Interviewer: What surface of the target does this nanobody cover?

Designer: A helical patch, mixing hydrophobic and charged side chains, on a rubrerythrin diiron-binding domain-containing protein from a candidate division WOR-3 bacterium.

Interviewer: The target's sequence is: MFTQSEIINIAVAVEESGFEFYKEAEKIAPKELKEVFEFLAKEEIKHKELFEEILRGLKGQEERRINDEDYEQYVKAIGHLAVFKKNELKEKIASLNTPEKIISFAIEMEITSINYYTFLLEVEPEKNRPLLNQIIAEERKHLKTLTGILEKLQK

The starting nanobody is: QVQLQESGGGLVQTGGSLRLSCKASGRTSFIQLVAWSRQAPGKQREFVASIDTYDDTTYYSGSVKGRFTVSRDNAKETVYLQMNDLKPEDSAVYYCAATLQYVDPYDLEEYQYWGRGTQVTVSS

Predicted complex (target, then binder):
Amino acid sequence: MFTQSEIINIAVAVEESGFEFYKEAEKIAPKELKEVFEFLAKEEIKHKELFEEILRGLKGQEERRINDEDYEQYVKAIGHLAVFKKNELKEKIASLNTPEKIISFAIEMEITSINYYTFLLEVEPEKNRPLLNQIIAEERKHLKTLTGILEKLQK
Amino acid sequence: QVQLQESGGGLVQTGGSLRLSCKASGRTSFIQLVAWSRQAPGKQREFVASIDTYDDTTYYSGSVKGRFTVSRDNAKETVYLQMNDLKPEDSAVYYCAATLQYVDPYDLEEYQYWGRGTQVTVSS
Repeated sequence: MFTQSEIINIAVAVEESGFEFYKEAEKIAPKELKEVFEFLAKEEIKHKELFEEILRGLKGQEERRINDEDYEQYVKAIGHLAVFKKNELKEKIASLNTPEKIISFAIEMEITSINYYTFLLEVEPEKNRPLLNQIIAEERKHLKTLTGILEKLQK
Repeated sequence: QVQLQESGGGLVQTGGSLRLSCKASGRTSFIQLVAWSRQAPGKQREFVASIDTYDDTTYYSGSVKGRFTVSRDNAKETVYLQMNDLKPEDSAVYYCAATLQYVDPYDLEEYQYWGRGTQVTVSS
């Protein structure tokens, strides 16, 4: 059902949603967190651009289809969990009425991204694995930053 | 912005001890890591030690492990470097550094904020 282009386009959308989330979170964040959200937004746009480069490499090529029903259901679930329209993000952030809730949602988004990109390691060509591993490692650093912030907020 | 100020440097004889302090001010609540580095004349800056402010995990270069101890005040505003059994090779300007993002604790290039340094001189 899914082509390689379709699977990578979901990764682009996940990164775009993360970028937009961090940009909106930055606007309403306490001063001490604005720099952190600004950095994380820049990281998300960097990752989006890396996935877009993979898409450009697929252009004009015959693509294999992933015809695994469990993978299809998984990819659909990720799209629902991690991809947001702009208006959805603004409403979501407005409902996250404390820094703790904003950070907790950011943690969920990073975990979801790591989960999806780990799945991409299973289905992507070997040539893309070094890039995917780099992105996953960077997302894990983001997760550690966010969990450290959450613990300090809860004390 | 985070501002860092080192203190406690000075002249000490071989085998002596010094304790350096790094006091942070400004937007300090979410500092993730603090590192000590040093730079001798004509040499590149080198990693000495760091501490994770989340769980107090410490990291050391091989050249100082067992002699130096990095620690943090419970009040969270000051990081210390206890330097024991000092050698002439330890002579340098010591800098503290901090970052708001988790980075590789050993990678000084990733630290965002830097102090102005304090001189340590170990005489023969």

How should we read the results?

Designer: Structures and outcomes alike are computed predictions, plausible but not verified by measurement. All mutations are in the nanobody, and numbering is sequential along each chain rather than following an antibody scheme.

Interviewer: What does Y54F/Q112R do?

Designer: It ranks worse than the start. CDR2 loses a hydroxyl and CDR3 gains a positive charge, but neither design can be placed reliably on the target, so contacts offer no explanation.

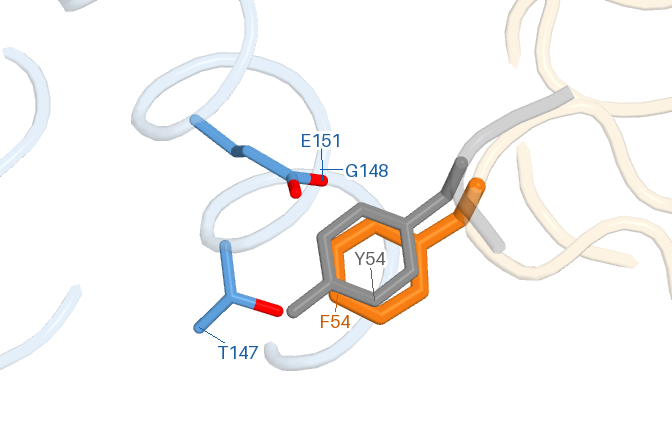
Y54F with target T147, G148 and E151; close-ups show the old side chain gray, the new one orange and target residues blue. These views use one predicted model apiece and draw its polar contacts as dashes; the text goes by what most predictions agree on, which may be fewer bonds.

Interviewer: And D104W/Y113E?

Designer: It is expected to hurt. CDR3 trades an acid for an aromatic ring at one position and does the reverse at another. How the nanobody sits remains uncertain.

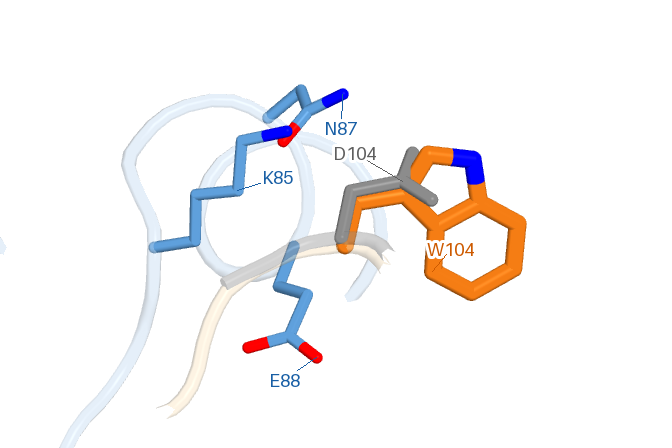
D104W with target K85, N87 and E88, the old binder laid onto the new pose.

Interviewer: What about Y54L/Y102L?

Designer: That comes out behind the start in the prediction. Leucines replace aromatic rings in CDR2 and CDR3, with no dependable contacts to interpret.

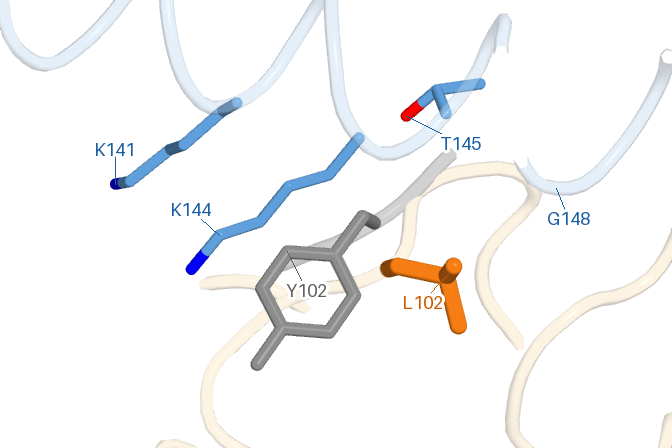
Y102L with target K141, K144, T145 and G148.

Interviewer: How does Q32Y/Q101L fare?

Designer: Computed binding goes down. Glutamines in CDR1 and CDR3 give way to more hydrophobic residues, and the placement is still unresolved.

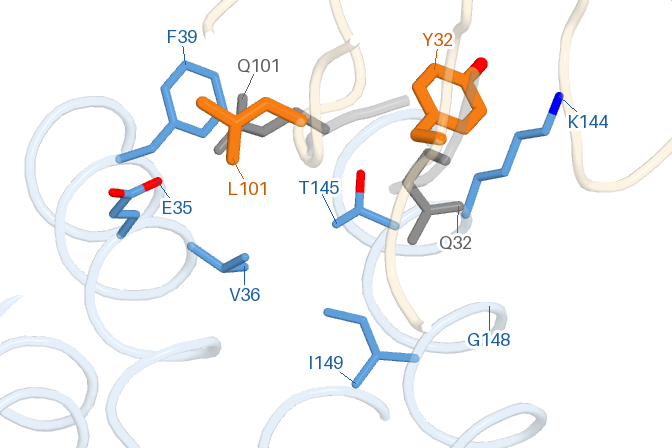
Q32Y/Q101L with target residues including V36, F39, T145 and I149.

Interviewer: And S29A/I31F, in CDR1?

Designer: It ranks worse, so the start remains the best design so far. Removing a hydroxyl and adding a ring yields no trustworthy interface.

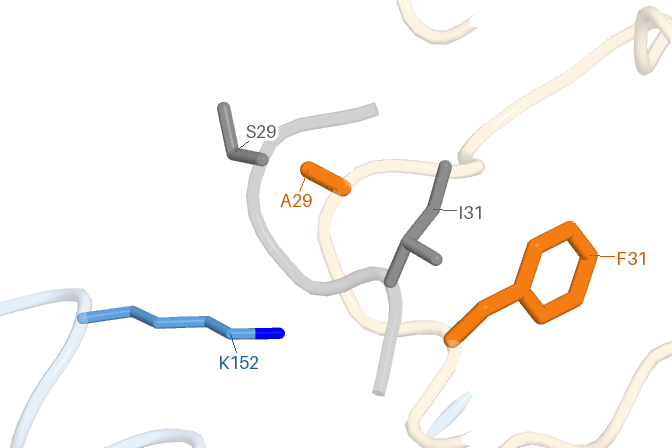
S29A/I31F with target K152.

Interviewer: What happens with Q101L/V103I?

Designer: This mutant ranks better and is carried forward. The nanobody now has a defined position, with CDR3's L101 against target F39 and L40, a natural hydrophobic match, while I103 only grazes target K141. That suggests leucine matters more, but neither mutation is isolated, and Q101L alongside Q32Y was not enough.

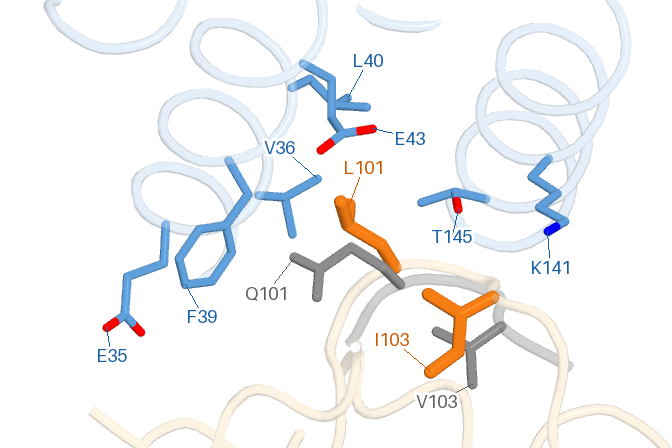
Q101L/V103I with target residues including F39, L40 and K141.

Interviewer: From there, what does L101N/Y102D do?

Designer: Computed binding drops sharply. Previously, L101 covered target F39 and L40, while Y102 lay against target K141 and K144 and made a backbone hydrogen bond to T145. The mutant has no reliable placement, plausibly because small polar groups cannot replace that packing.

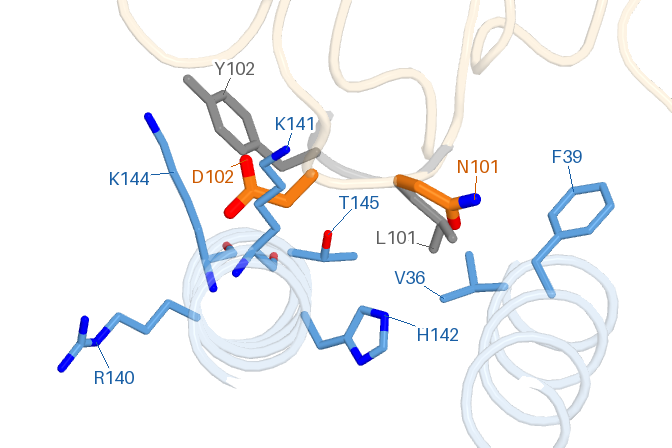
L101N/Y102D laid onto the earlier design's pose, with target residues including F39, K141, K144 and T145.

Interviewer: And Y54F by itself?

Designer: It is expected to help, and it stays. In CDR2, tyrosine touched target G148 and K152; phenylalanine keeps both and adds I149, so this spot seems to suit a less polar ring. Binder Q1 also gains a hydrogen bond to target E35. The earlier mutant containing Y54F included Q112R and lacked Q101L/V103I, so context apparently matters.

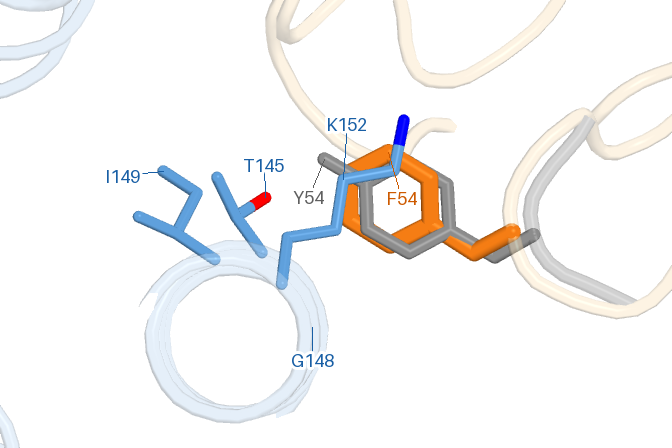
Y54F with target T145, G148, I149 and K152.

Interviewer: What about S29R/T99S?

Designer: It comes out ahead in the prediction, and both are kept. S29 rested on target E32 and made a backbone hydrogen bond to K152; R29 hydrogen-bonds to that lysine's backbone. Arginine offers long reach and several donors, which may suit this spot. CDR3 position 99 makes no lasting target contact either way, though an indirect contribution is possible.

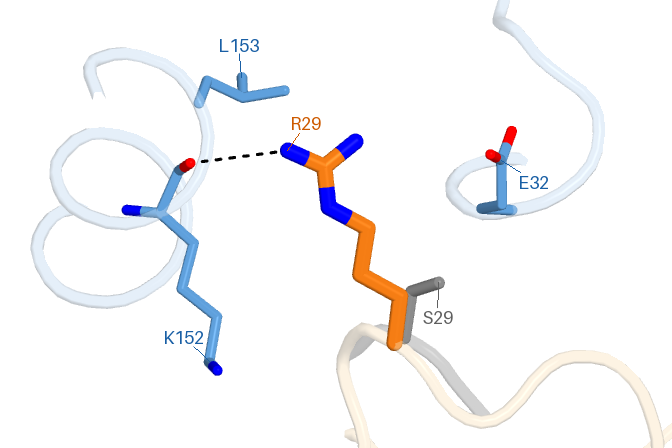
S29R with target E32, K152 and L153.

Interviewer: How does L100Y/L101Y do?

Designer: It ranks far worse. Position 100 keeps target E35 but loses V36 and F39, while 101 keeps F39 but loses L40. Binder Q1 and Q112 lose contacts too, although R29 and Q32 gain hydrogen bonds. Two adjacent tyrosines may be too bulky to settle onto this hydrophobic patch.

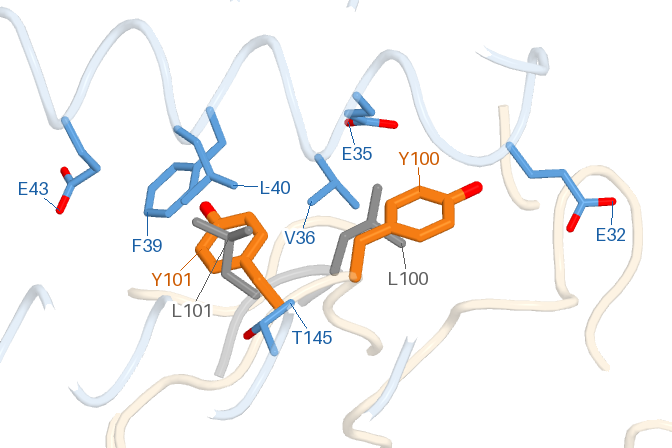
L100Y/L101Y with target residues including E35, V36, F39 and L40.

Interviewer: And Y113S?

Designer: Computed binding goes down. This CDR3 tyrosine hydrogen-bonded to target E35, whereas serine, probably too short, makes no persistent contact. Binder Q1 also loses its bond to that glutamate. Y113 stays.

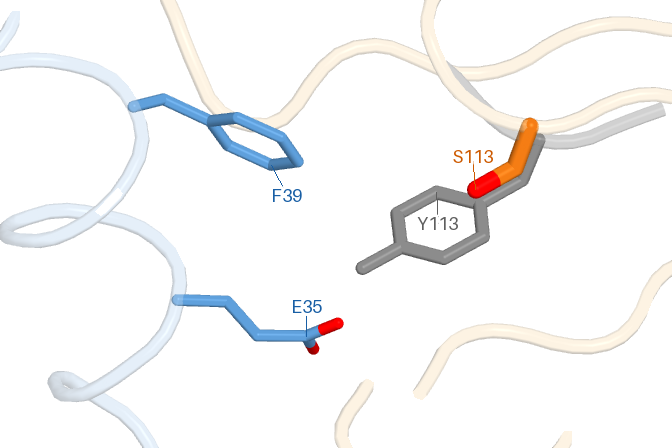
Y113S with target E35 and F39.

Interviewer: What does R27E/L100Y do?

Designer: It ranks better and becomes the best design so far. In CDR1, R27 lay against target K31, positive beside positive; E27 forms a salt bridge with it and also touches target E32. Y100 retains leucine's contacts with target E35, V36 and F39, so tyrosine appears to fit here with leucine still at 101. Binder Q32 gains a hydrogen bond to target T145, while Q1 loses its bond to target E35 and D52 its salt bridge to target K144. Charge matching is an attractive explanation, but the credit cannot be divided.

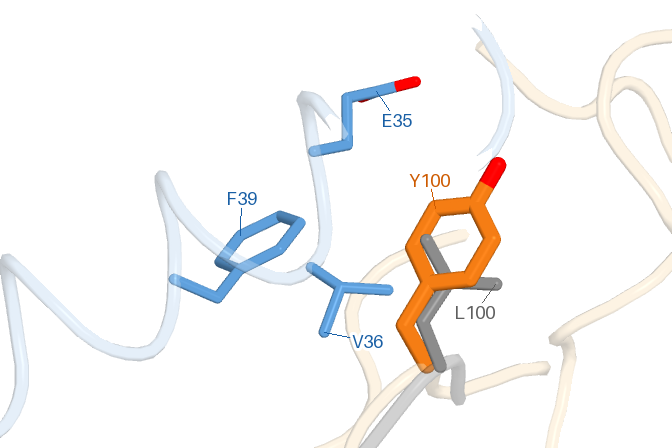
L100Y with target E35, V36 and F39.

Interviewer: And Y100F/Y102S?

Designer: It is expected to hurt a great deal. F100 keeps the same target neighbours, but S102 loses K141, retaining K144 and the backbone bond to T145. Binder F54 shifts from target G148 and I149 to E151, and binder Q32 switches to the backbone of target T145. Losing the ring at 102 looks the likelier cause, though the hydroxyl at 100 could matter.

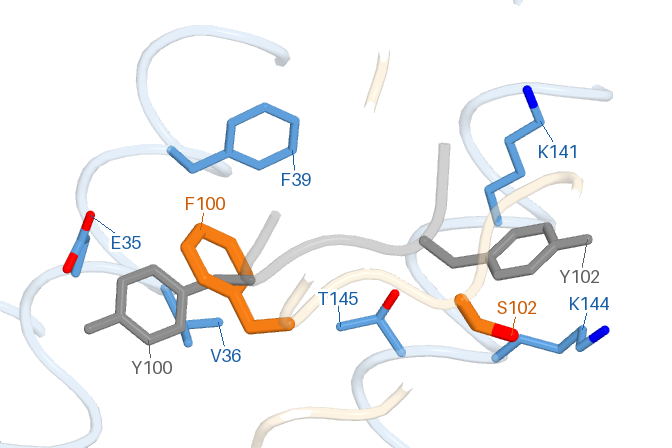
Y100F/Y102S with target E35, V36, F39, K141, K144 and T145.

Interviewer: What about Y102H alone?

Designer: It falls far behind in the prediction. Histidine keeps the backbone bond to target T145, touches T145 and K144, and even hydrogen-bonds to K144, but loses K141. Among other shifts, binder D55 loses its salt bridge to target K144, F54 leaves target I149, and E27 approaches the similarly charged target E35. Tyrosine's larger ring probably lies better along the lysines' hydrocarbon stems.

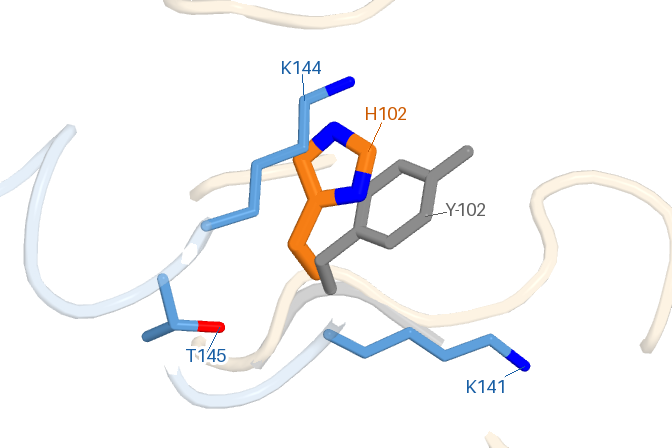
Y102H with target K141, K144 and T145.

Interviewer: How does Q32T/L101V fare?

Designer: Computed binding goes down steeply. Glutamine hydrogen-bonded to target T145, which the shorter threonine hardly reaches. Valine still touches target F39 and L40. Binder R29 gains contacts, but F54 loses target I149 and D55 its bridge to target K144. Reduced reach at either mutated position could be responsible.

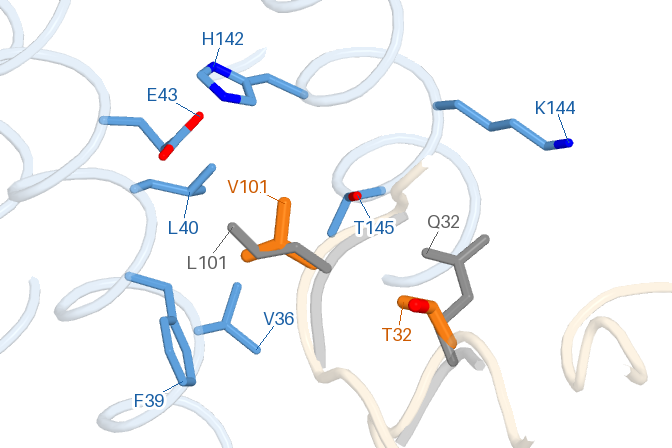
Q32T/L101V with target residues including F39, L40 and T145.

Interviewer: And F30I/Y100L?

Designer: It ranks far worse, and the nanobody's placement becomes uncertain. CDR1's F30 had spanned target E32, L33, I149, K152 and L153, while Y100 covered target E35, V36 and F39. Earlier designs held a defined position with L100, so suspicion falls on losing the ring at 30, although that mutation is not isolated.

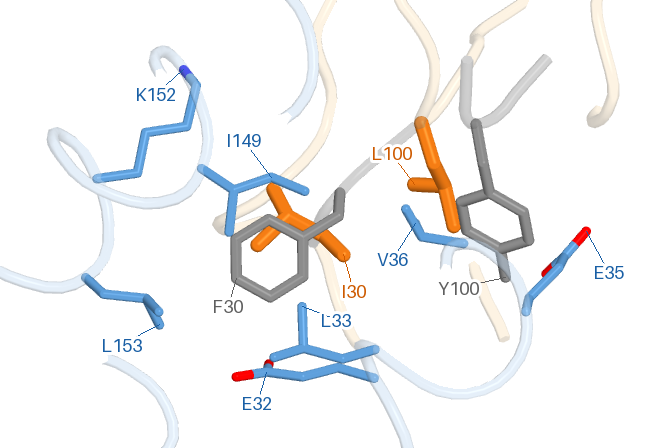
F30I/Y100L with target residues including L33, V36, I149 and L153.

Interviewer: Which design is best overall?

Designer: The one carrying R27E/S29R/Y54F/T99S/L100Y/Q101L/V103I. It ranks far better than the start, and its interface is predicted with confidence.

Its sequence is: QVQLQESGGGLVQTGGSLRLSCKASGETRFIQLVAWSRQAPGKQREFVASIDTFDDTTYYSGSVKGRFTVSRDNAKETVYLQMNDLKPEDSAVYYCAASYLYIDPYDLEEYQYWGRGTQVTVSS

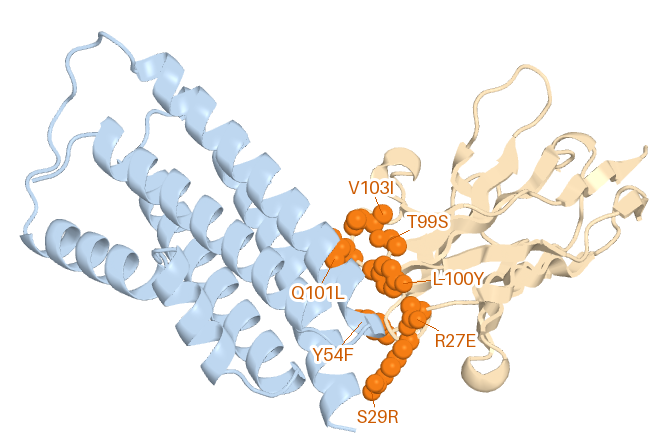
The whole final complex, target pale blue and binder pale orange, with side chains that differ from the start as orange spheres.

Interviewer: What does this target want from a binder?

Designer: The predictions favor hydrophobic and aromatic coverage of two helical stretches. On one, binder Y100 and L101 cover target V36, F39 and L40, with Q112 and Y113 also against F39. On the other, binder Y102 lies along target K141 and K144, and F54 meets target G148, I149 and K152. The ring of binder F30 spans both.

Around that core, they favor complementary charges and polar side chains with enough reach. In the final model, binder E27, R29 and D55 form salt bridges with target K31, E32 and K144 respectively, while binder Q32 and Y113 hydrogen-bond to target T145 and E35.

They argue most directly against histidine at 102 and serine at 113. From paired mutations, they also discourage tyrosines at both 100 and 101, small polar residues at 101 or 102, and shorter side chains at 30, 32 or 101. An extra hydrogen bond is not expected to make up for disturbed packing.